Mutating a nanobody against a fungal heterokaryon incompatibility protein

The target, a heterokaryon incompatibility domain-containing protein from Sordariomycetes: MRLLNIESGTLEEFADETLVSYAILSHRWEDDEVLFQDIAQPTAHLKKGWQKVENFCRVAQKEGFRYVWIDTCCIDKSSSAELSEAINSMYRWYQNADTCFAYLNDCSYEAVR

The starting nanobody, with both chains numbered sequentially rather than by an antibody scheme: QVQLQESGGGLVQAGGSLRLSCAASGNTFGINLMGWYRQAPGKEREFVAGIYHGGTAYADSVKGRFTISRDNAKNTVYLQMNSLKPEDTAVYYCAAFDTLLREGYWGQGTQVTVSS

Backbone model:
């Protein structure tokens, strides 16, 4: 399982979801989302989806989280092995998250426990 | 509530093909993950194939023979099963996961029987 570190802005790997406290984002994919390959790039902030990611990180940080999971950027979809793991495990990752935040239109968020 | 209805199962000879369908109805807004599982008599239910935002995954035992696809307009997922083997005999279950509500759903299952 790969998570976004809110403080460093980098992706970190964990053996499974039970080893770490994290918040998870529930959202619909829209155009120009921040993807896995974008996270380390200086141009990530130019993507339309950047504001959603940044605002979610701030909301989660205010709730005391260090790590977040966002499907658009935390999954390397170019890796068959990672995509298979994610598809097979995703229900577990959503169920075991400490808090799920539902993205509302206009960049607002609602916690779903 | 979401309801899943499978169809397309049946009896087929080894080497044959079947196409399973699973239609999702109800409040499907948050259904981002859909897939197929199967259960042979006396065995645990096992993953067969899944689809998530156009990305697909397969169990090793079916790679190259089975293809999953989704018609988002119809909220329907398909499993094209080619080169069927007697070991593919099982009840095939459609599964869906609502990522907004964090709820999983299962269909009733459709029997696939592959004769030698």
């Amino acid at each position: 399982m790969r998570l976004l570190n809110i403080e460093s802005g980098t992706l970190e790997e964990f053996a499974d979801e039970t080893l770490v406290s994290y918040a998870i984002l529930s959202h619909r994919w829209e155009d120009d989302e921040v993807l896995f390959q974008d996270i380390a790039q200086p141009t990530a902030h130019l993507k339309k989806g950047w504001q959603k990611v940044e605002n979610f990180c701030r909301v989660a940080q205010k709730e005391g989280f260090r790590y977040v999971w966002i499907d658009t950027c935390c999954i390397d979809k170019s890796s068959s092995a990672e995509l298979s793991e994610a598809i097979n495990s995703m229900y577990r990752w959503y169920q075991n998250a400490d808090t799920c935040f539902a993205y509302l239109n206009d960049c607002s968020y609602e916690a779903v426990r | 509530q979401v309801q899943l209805q499978e169809s397309g199962g049946g009896l087929v000879q080894a080497g044959g093909s079947l196409r399973l369908s699973c239609a999702a109805s109800g409040n499907t807004f948050g259904i981002n993950l859909m897939g197929w599982y199967r259960q042979a008599p006396g065995k645990e239910r096992e993953f067969v194939a899944g689809i998530y935002h156009g990305g697909t995954a397969y169990a090793d035992s079916v790679k190259g023979r089975f293809t999953i696809s989704r018609d988002n307009a119809k909220n329907t997922v398909y499993l094209q099963m080619n080169s069927l083997k007697p070991e593919d005999t099982a009840v095939y279950y459609c599964a869906a996961f609502d990522t907004l509500l964090r709820e999983g759903y299962w269909g009733q299952g459709t029997q696939v029987t592959v004769s030698s």

Nothing here is measured: every structure and every effect on binding is a computed prediction.

Does L100→K weaken or strengthen the binder's grip? This CDR3 leucine only grazes the target's S26.

Prediction: Neither, the grip is essentially unchanged. The lysine makes a backbone hydrogen bond to S26 and rests on target A102, but binder F47 loses contact with target I87. Gains and losses may cancel, and the leucine stays.

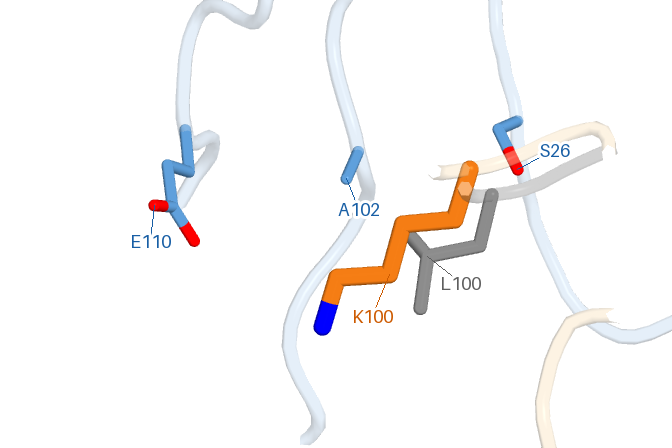
L100→K near target S26, A102 and E110, with the old side chain gray, the new one orange and target residues blue. Here and below, any dashes link polar atoms that lie close in one sampled model; only those that persist from model to model count as bonds in the text.

Does R102→V hurt binding? The CDR3 arginine hydrogen-bonds to the backbone of target Y94 and lies against Y94, C100 and R113.

Prediction: No, it helps, and this mutant becomes the best design so far. Valine keeps only the Y94 contact. A compact hydrophobic group may suit that ring better than a long, flexible one carrying positive charge toward R113.

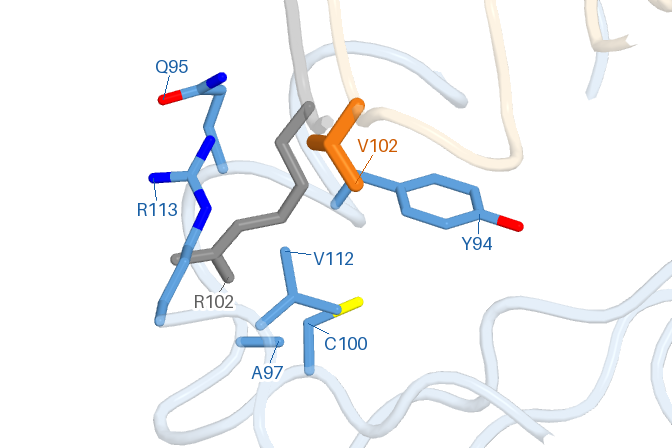
R102→V with target Y94, C100 and R113.

What should we expect from L33→F, in CDR1, where leucine sits against target I87 and M90?

Prediction: Probably much weaker binding, so the mutation is dropped. The mutant has no reliable modelled position on the target. A rigid aromatic ring may be too bulky for the space beside those two side chains.

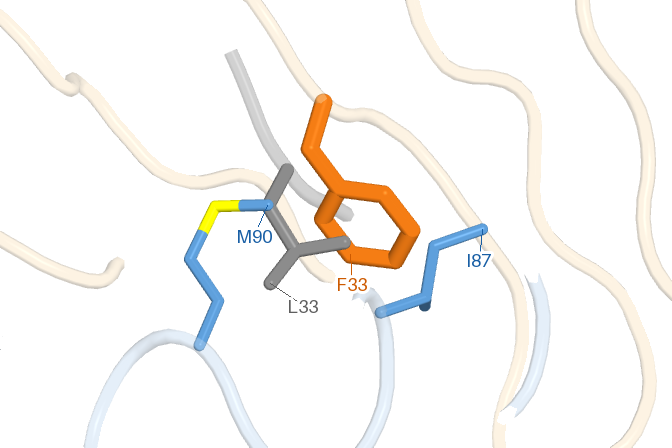
L33→F beside target I87 and M90.

Is T56→D beneficial, detrimental or neutral? This CDR2 threonine brushes target L83 and I87.

Prediction: Neutral, and threonine stays. Aspartate just skims L83, suggesting that the position is exposed enough to tolerate a charge but offers it no partner.

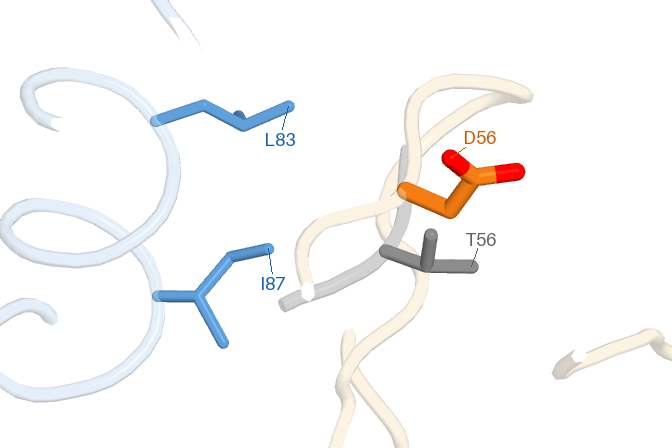
T56→D near target L83 and I87.

How would A57→G change the interaction? The CDR2 alanine rests on target S84 and I87.

Prediction: It would strengthen it, so glycine is kept. Direct contact with both residues fades, but neighboring binder Y58 gains a backbone hydrogen bond to S84, and binder V102 reaches target C100. Removing the methyl group may let the backbone settle closer to the target's helix.

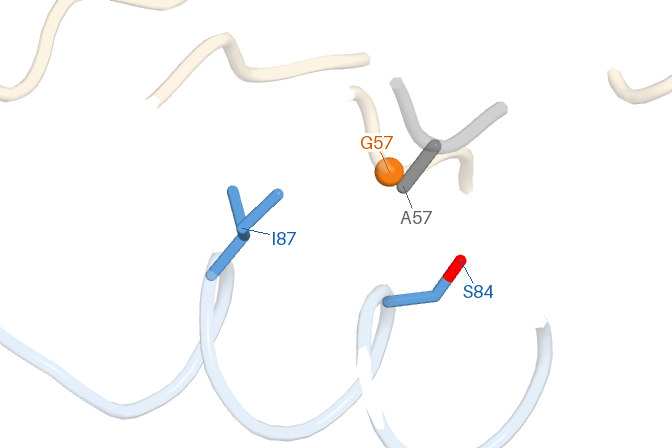
A57→G next to target S84 and I87.

Do L33→F, Y52→R and F97→Y together loosen or tighten the grip? L33 now touches target M90. Y52, in CDR2, hydrogen-bonds to target D71 and contacts W29, I87 and M90, while F97, in CDR3, leans on target Y91 and Y94.

Prediction: They loosen it greatly, and all are discarded. No convincing complex emerges. L33→F is already damaging alone, so the other two cannot be judged, although arginine seems a poor match for Y52's largely hydrophobic surroundings.

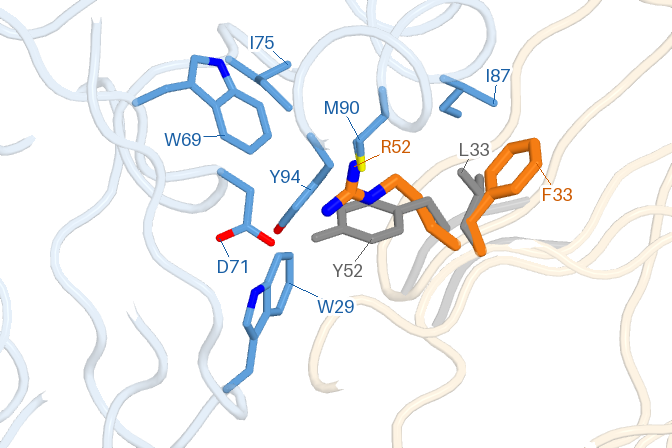
Y52→R and L33→F laid onto the earlier design's pose, among target W29, D71, I87 and M90.

Do F29→S, H53→D and Y58→W hurt binding? In CDR1, F29 barely reaches target R28. In CDR2, H53 lies on target W29, and Y58 bonds to S84 through the backbone.

Prediction: No, they help, and all three carry forward. D53 stays on W29, hydrogen-bonds to its backbone and forms a salt bridge with R28. Binder S29 has no lasting contact, and W58 preserves the S84 bond. The new charge pair is a plausible contributor, but no mutation is tested alone.

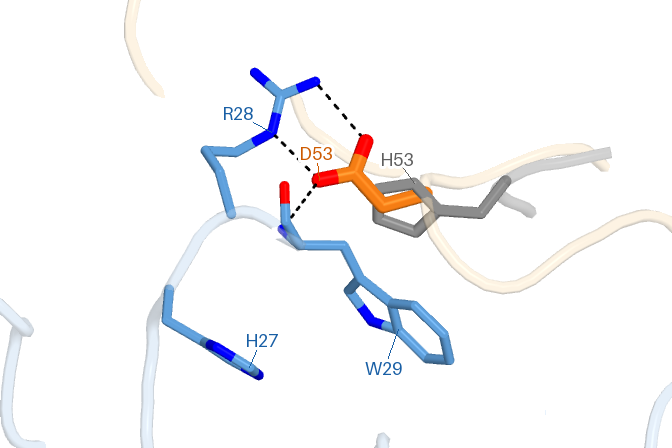
H53→D with target H27, R28 and W29.

What is T99→H likely to do? This CDR3 threonine hydrogen-bonds to target S26 through both backbone and side chain, and touches Y94.

Prediction: Probably weaken binding, so it is not adopted here. Histidine keeps the backbone bond and lies against target H27 and D71, but gives up the side-chain bond and the Y94 contact. Binder D53 also loses its bonds to R28 and W29. In this setting, the new contacts apparently fail to repay the losses.

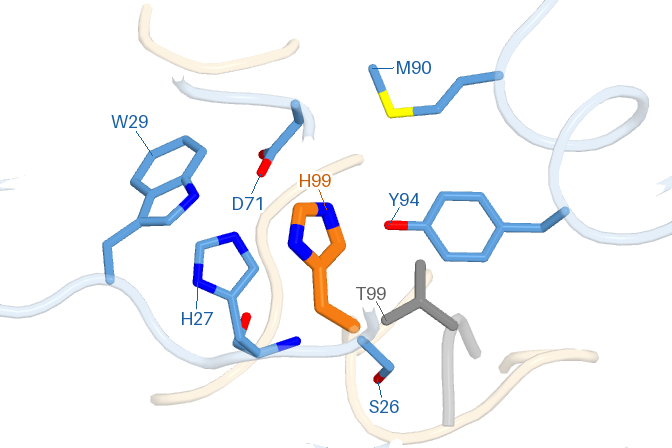
T99→H among target S26, H27, W29, D71 and Y94.

Which label fits T56→A, T99→H, L100→V and G104→Q together: beneficial, detrimental or neutral? T56 brushes target L83 and I87, T99 holds S26 and Y94, L100 now makes a backbone bond to S26, and G104, in CDR3, has no regular partner.

Prediction: Beneficial, and all four join the best design so far. This time H99 hydrogen-bonds to target D71 and lies against H27 and W29. V100 adds contact with R28, Q104 meets Y91, and A56 remains peripheral. Binder N32 also engages W29 and D71. D53 again loses its bonds to R28 and W29, so that loss alone cannot explain the previous result. The histidine's value seems to depend on the mutations around it.

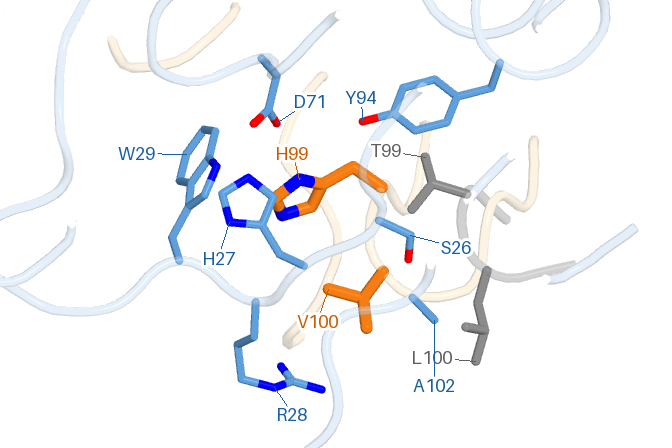
T99→H and L100→V with target S26, H27, R28, W29 and D71.

How would L33→Y, D53→E and F97→I change the interaction? L33 contacts target I87 and M90, D53 now touches W29 and forms a salt bridge with K77, and F97 covers M90, Y91 and Y94.

Prediction: They would weaken it sharply, and none is kept. Y33 still reaches both partners, but E53 loses K77 and I97 loses Y91. Binder Y37 also gives up a hydrogen bond to target N88. Blame cannot be assigned, though the result fits the idea that a ring crowds position 33.

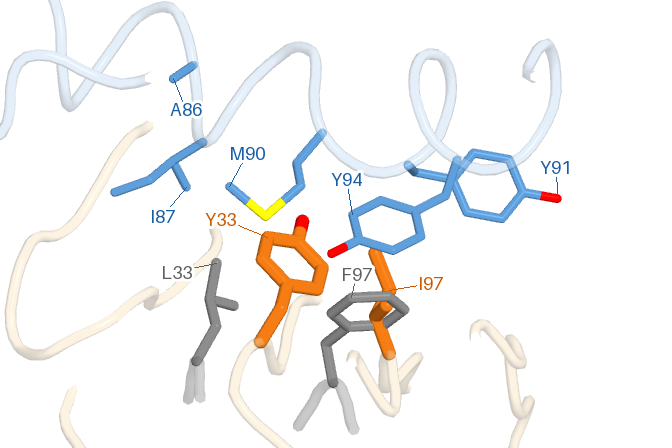
F97→I and L33→Y against target I87, M90, Y91 and Y94.

Does L33→I, at the same contact with target I87 and M90, weaken or strengthen the grip?

Prediction: It strengthens it, and isoleucine carries forward. The partners are unchanged, so they do not explain the gain. Isoleucine is leucine's size but branches nearer the backbone, which may give a snugger fit.

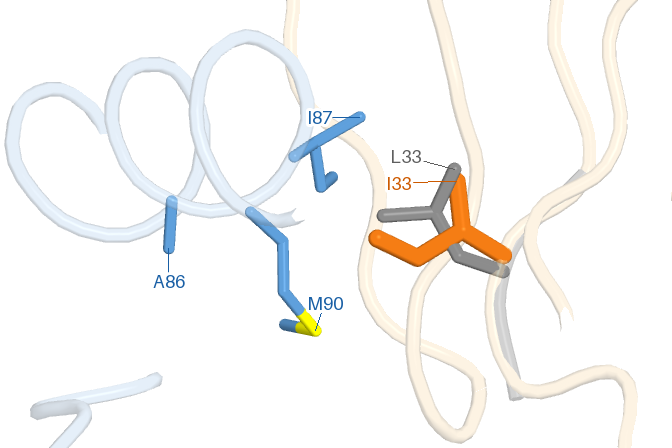
L33→I beside target A86, I87 and M90.

Do G30→R, G55→Y and Q104→Y hurt binding? G30, in CDR1, skims target R28. G55, in CDR2, skims L83 and I87, and Q104 rests on Y91.

Prediction: Yes, badly, and the mutant is set aside. Y104 keeps the Y91 contact, but R30 puts positive charge next to R28, and binder S29 loses a hydrogen bond it had formed there. Y55 presses on target K77 and L83, while binder D53 loses its backbone bond and packing with K77. Repulsion and crowding could both contribute.

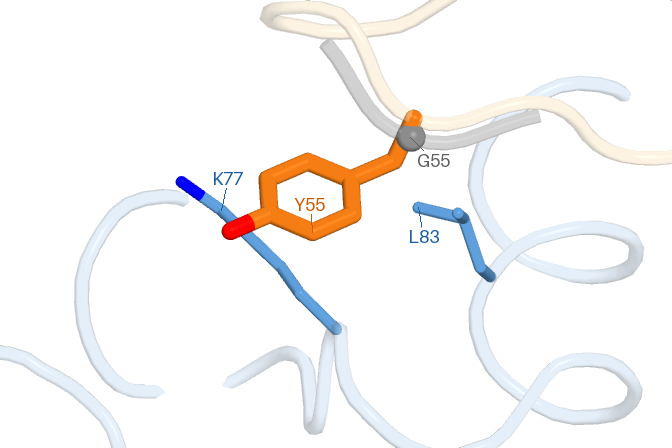
G55→Y next to target K77 and L83.

What should we expect from N32→D, A56→L and V100→G? N32, in CDR1, touches target W29 and hydrogen-bonds to D71. A56 grazes L83 and I87, and V100 bonds to S26 and touches R28.

Prediction: Probably far weaker binding, so all three are dropped. D32 loses its contacts, plausibly because D71 repels it. G100 hardly reaches S26, perhaps because glycine loosens the loop, and L56 stays marginal. Binder Y52 also loses its hold on W29 and the D71 backbone.

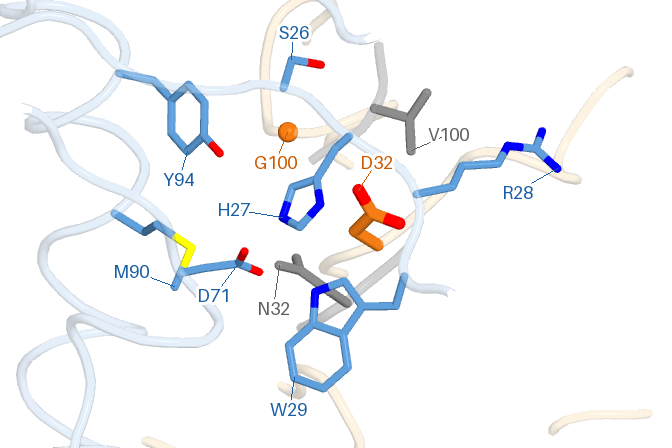
V100→G and N32→D near target S26, R28, W29 and D71.

Is the combination of D53→A, G57→S and Q104→A beneficial, detrimental or neutral? D53 lies on target W29 and holds K77 by a salt bridge and a backbone bond. G57 sits lightly by S84 and I87, and Q104 contacts Y91.

Prediction: Strongly detrimental, and nothing is kept. The mutant cannot be placed on the target with confidence. It removes a charge pair, shortens the side chain meeting Y91 and adds bulk where glycine does better than alanine. Any of these could matter.

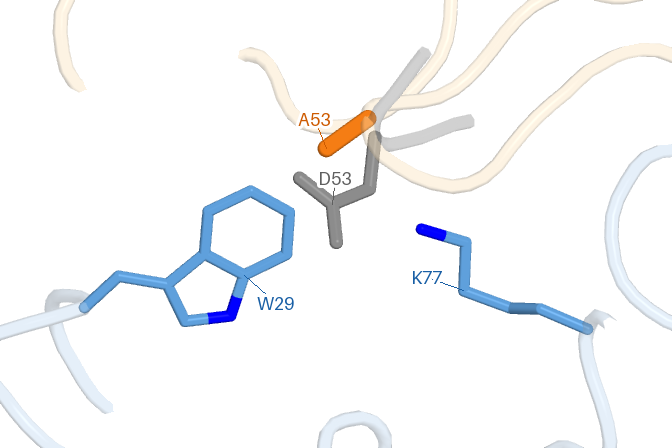
D53→A laid onto the earlier design's pose, with target W29 and K77.

How would G54→D change the interaction, given that this CDR2 glycine has no consistent contact?

Prediction: It likely wouldn't change it, and glycine stays. D54 forms a salt bridge with target K77, but binder D53 loses its backbone bond and packing with that lysine. The second acid seems to trade one interaction for another.

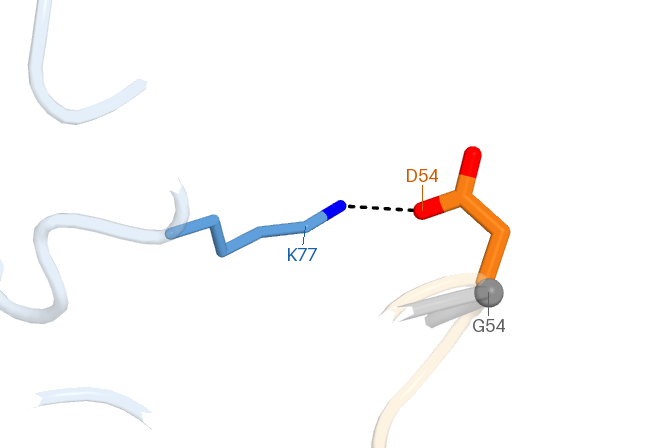
G54→D near target K77.

Do G50→E, F97→Y and V102→I weaken or strengthen the grip? G50, in CDR2, just reaches target I87. F97 lies across M90, Y91 and Y94, and V102 rests on Y94.

Prediction: They weaken it severely, leaving no dependable binding arrangement, and are discarded. Burying glutamate beside hydrophobic I87 is a likely cost, though the added hydroxyl at 97 or extra bulk at 102 could contribute.

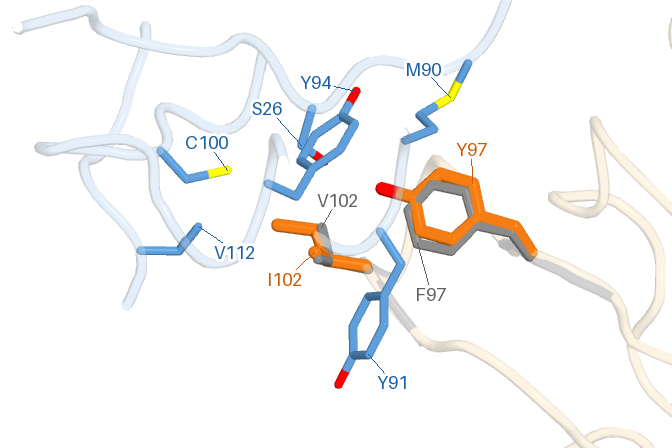
V102→I and F97→Y laid onto the earlier design's pose, near target M90, Y91, Y94 and C100.

The best design overall is the L33→I mutant, which also carries F29→S, H53→D, T56→A, A57→G, Y58→W, T99→H, L100→V, R102→V and G104→Q. It has a confidently modelled interface and is predicted to bind far better than the starting nanobody.

Its sequence: QVQLQESGGGLVQAGGSLRLSCAASGNTSGINIMGWYRQAPGKEREFVAGIYDGGAGWADSVKGRFTISRDNAKNTVYLQMNSLKPEDTAVYYCAAFDHVLVEQYWGQGTQVTVSS

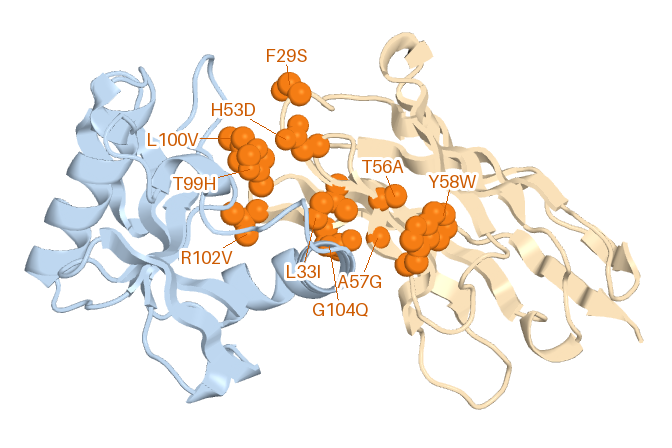
The final complex, with the target pale blue, the binder pale orange and side chains that differ from the start as orange spheres.

The predictions favor closely fitted hydrophobic side chains over the target's I87, M90, Y91 and Y94: isoleucine at binder position 33, the original phenylalanines at 47 and 97, and a compact valine at 102. Binder Y52 links that surface to target W29 and D71, with Y37 bonding to target N88 and Q104 resting on Y91. Glycine at 57 appears to help position 58 bond to target S84.

Along the target's loops, the predictions favor uncharged hydrogen-bond donors facing D71 (binder N32 and H99), an aspartate at 53 facing K77, and S29 and V100 meeting R28, with V100 also bonding to S26. Several of these arrive in groups, and H99 is unfavorable when introduced alone. The clearest thing to avoid is an aromatic ring at 33. With less certainty, since the evidence comes from combined mutations, the predictions also disfavor positive charge near target R28, negative charge near D71 or I87, and large side chains replacing the binder's glycines at 50 and 55.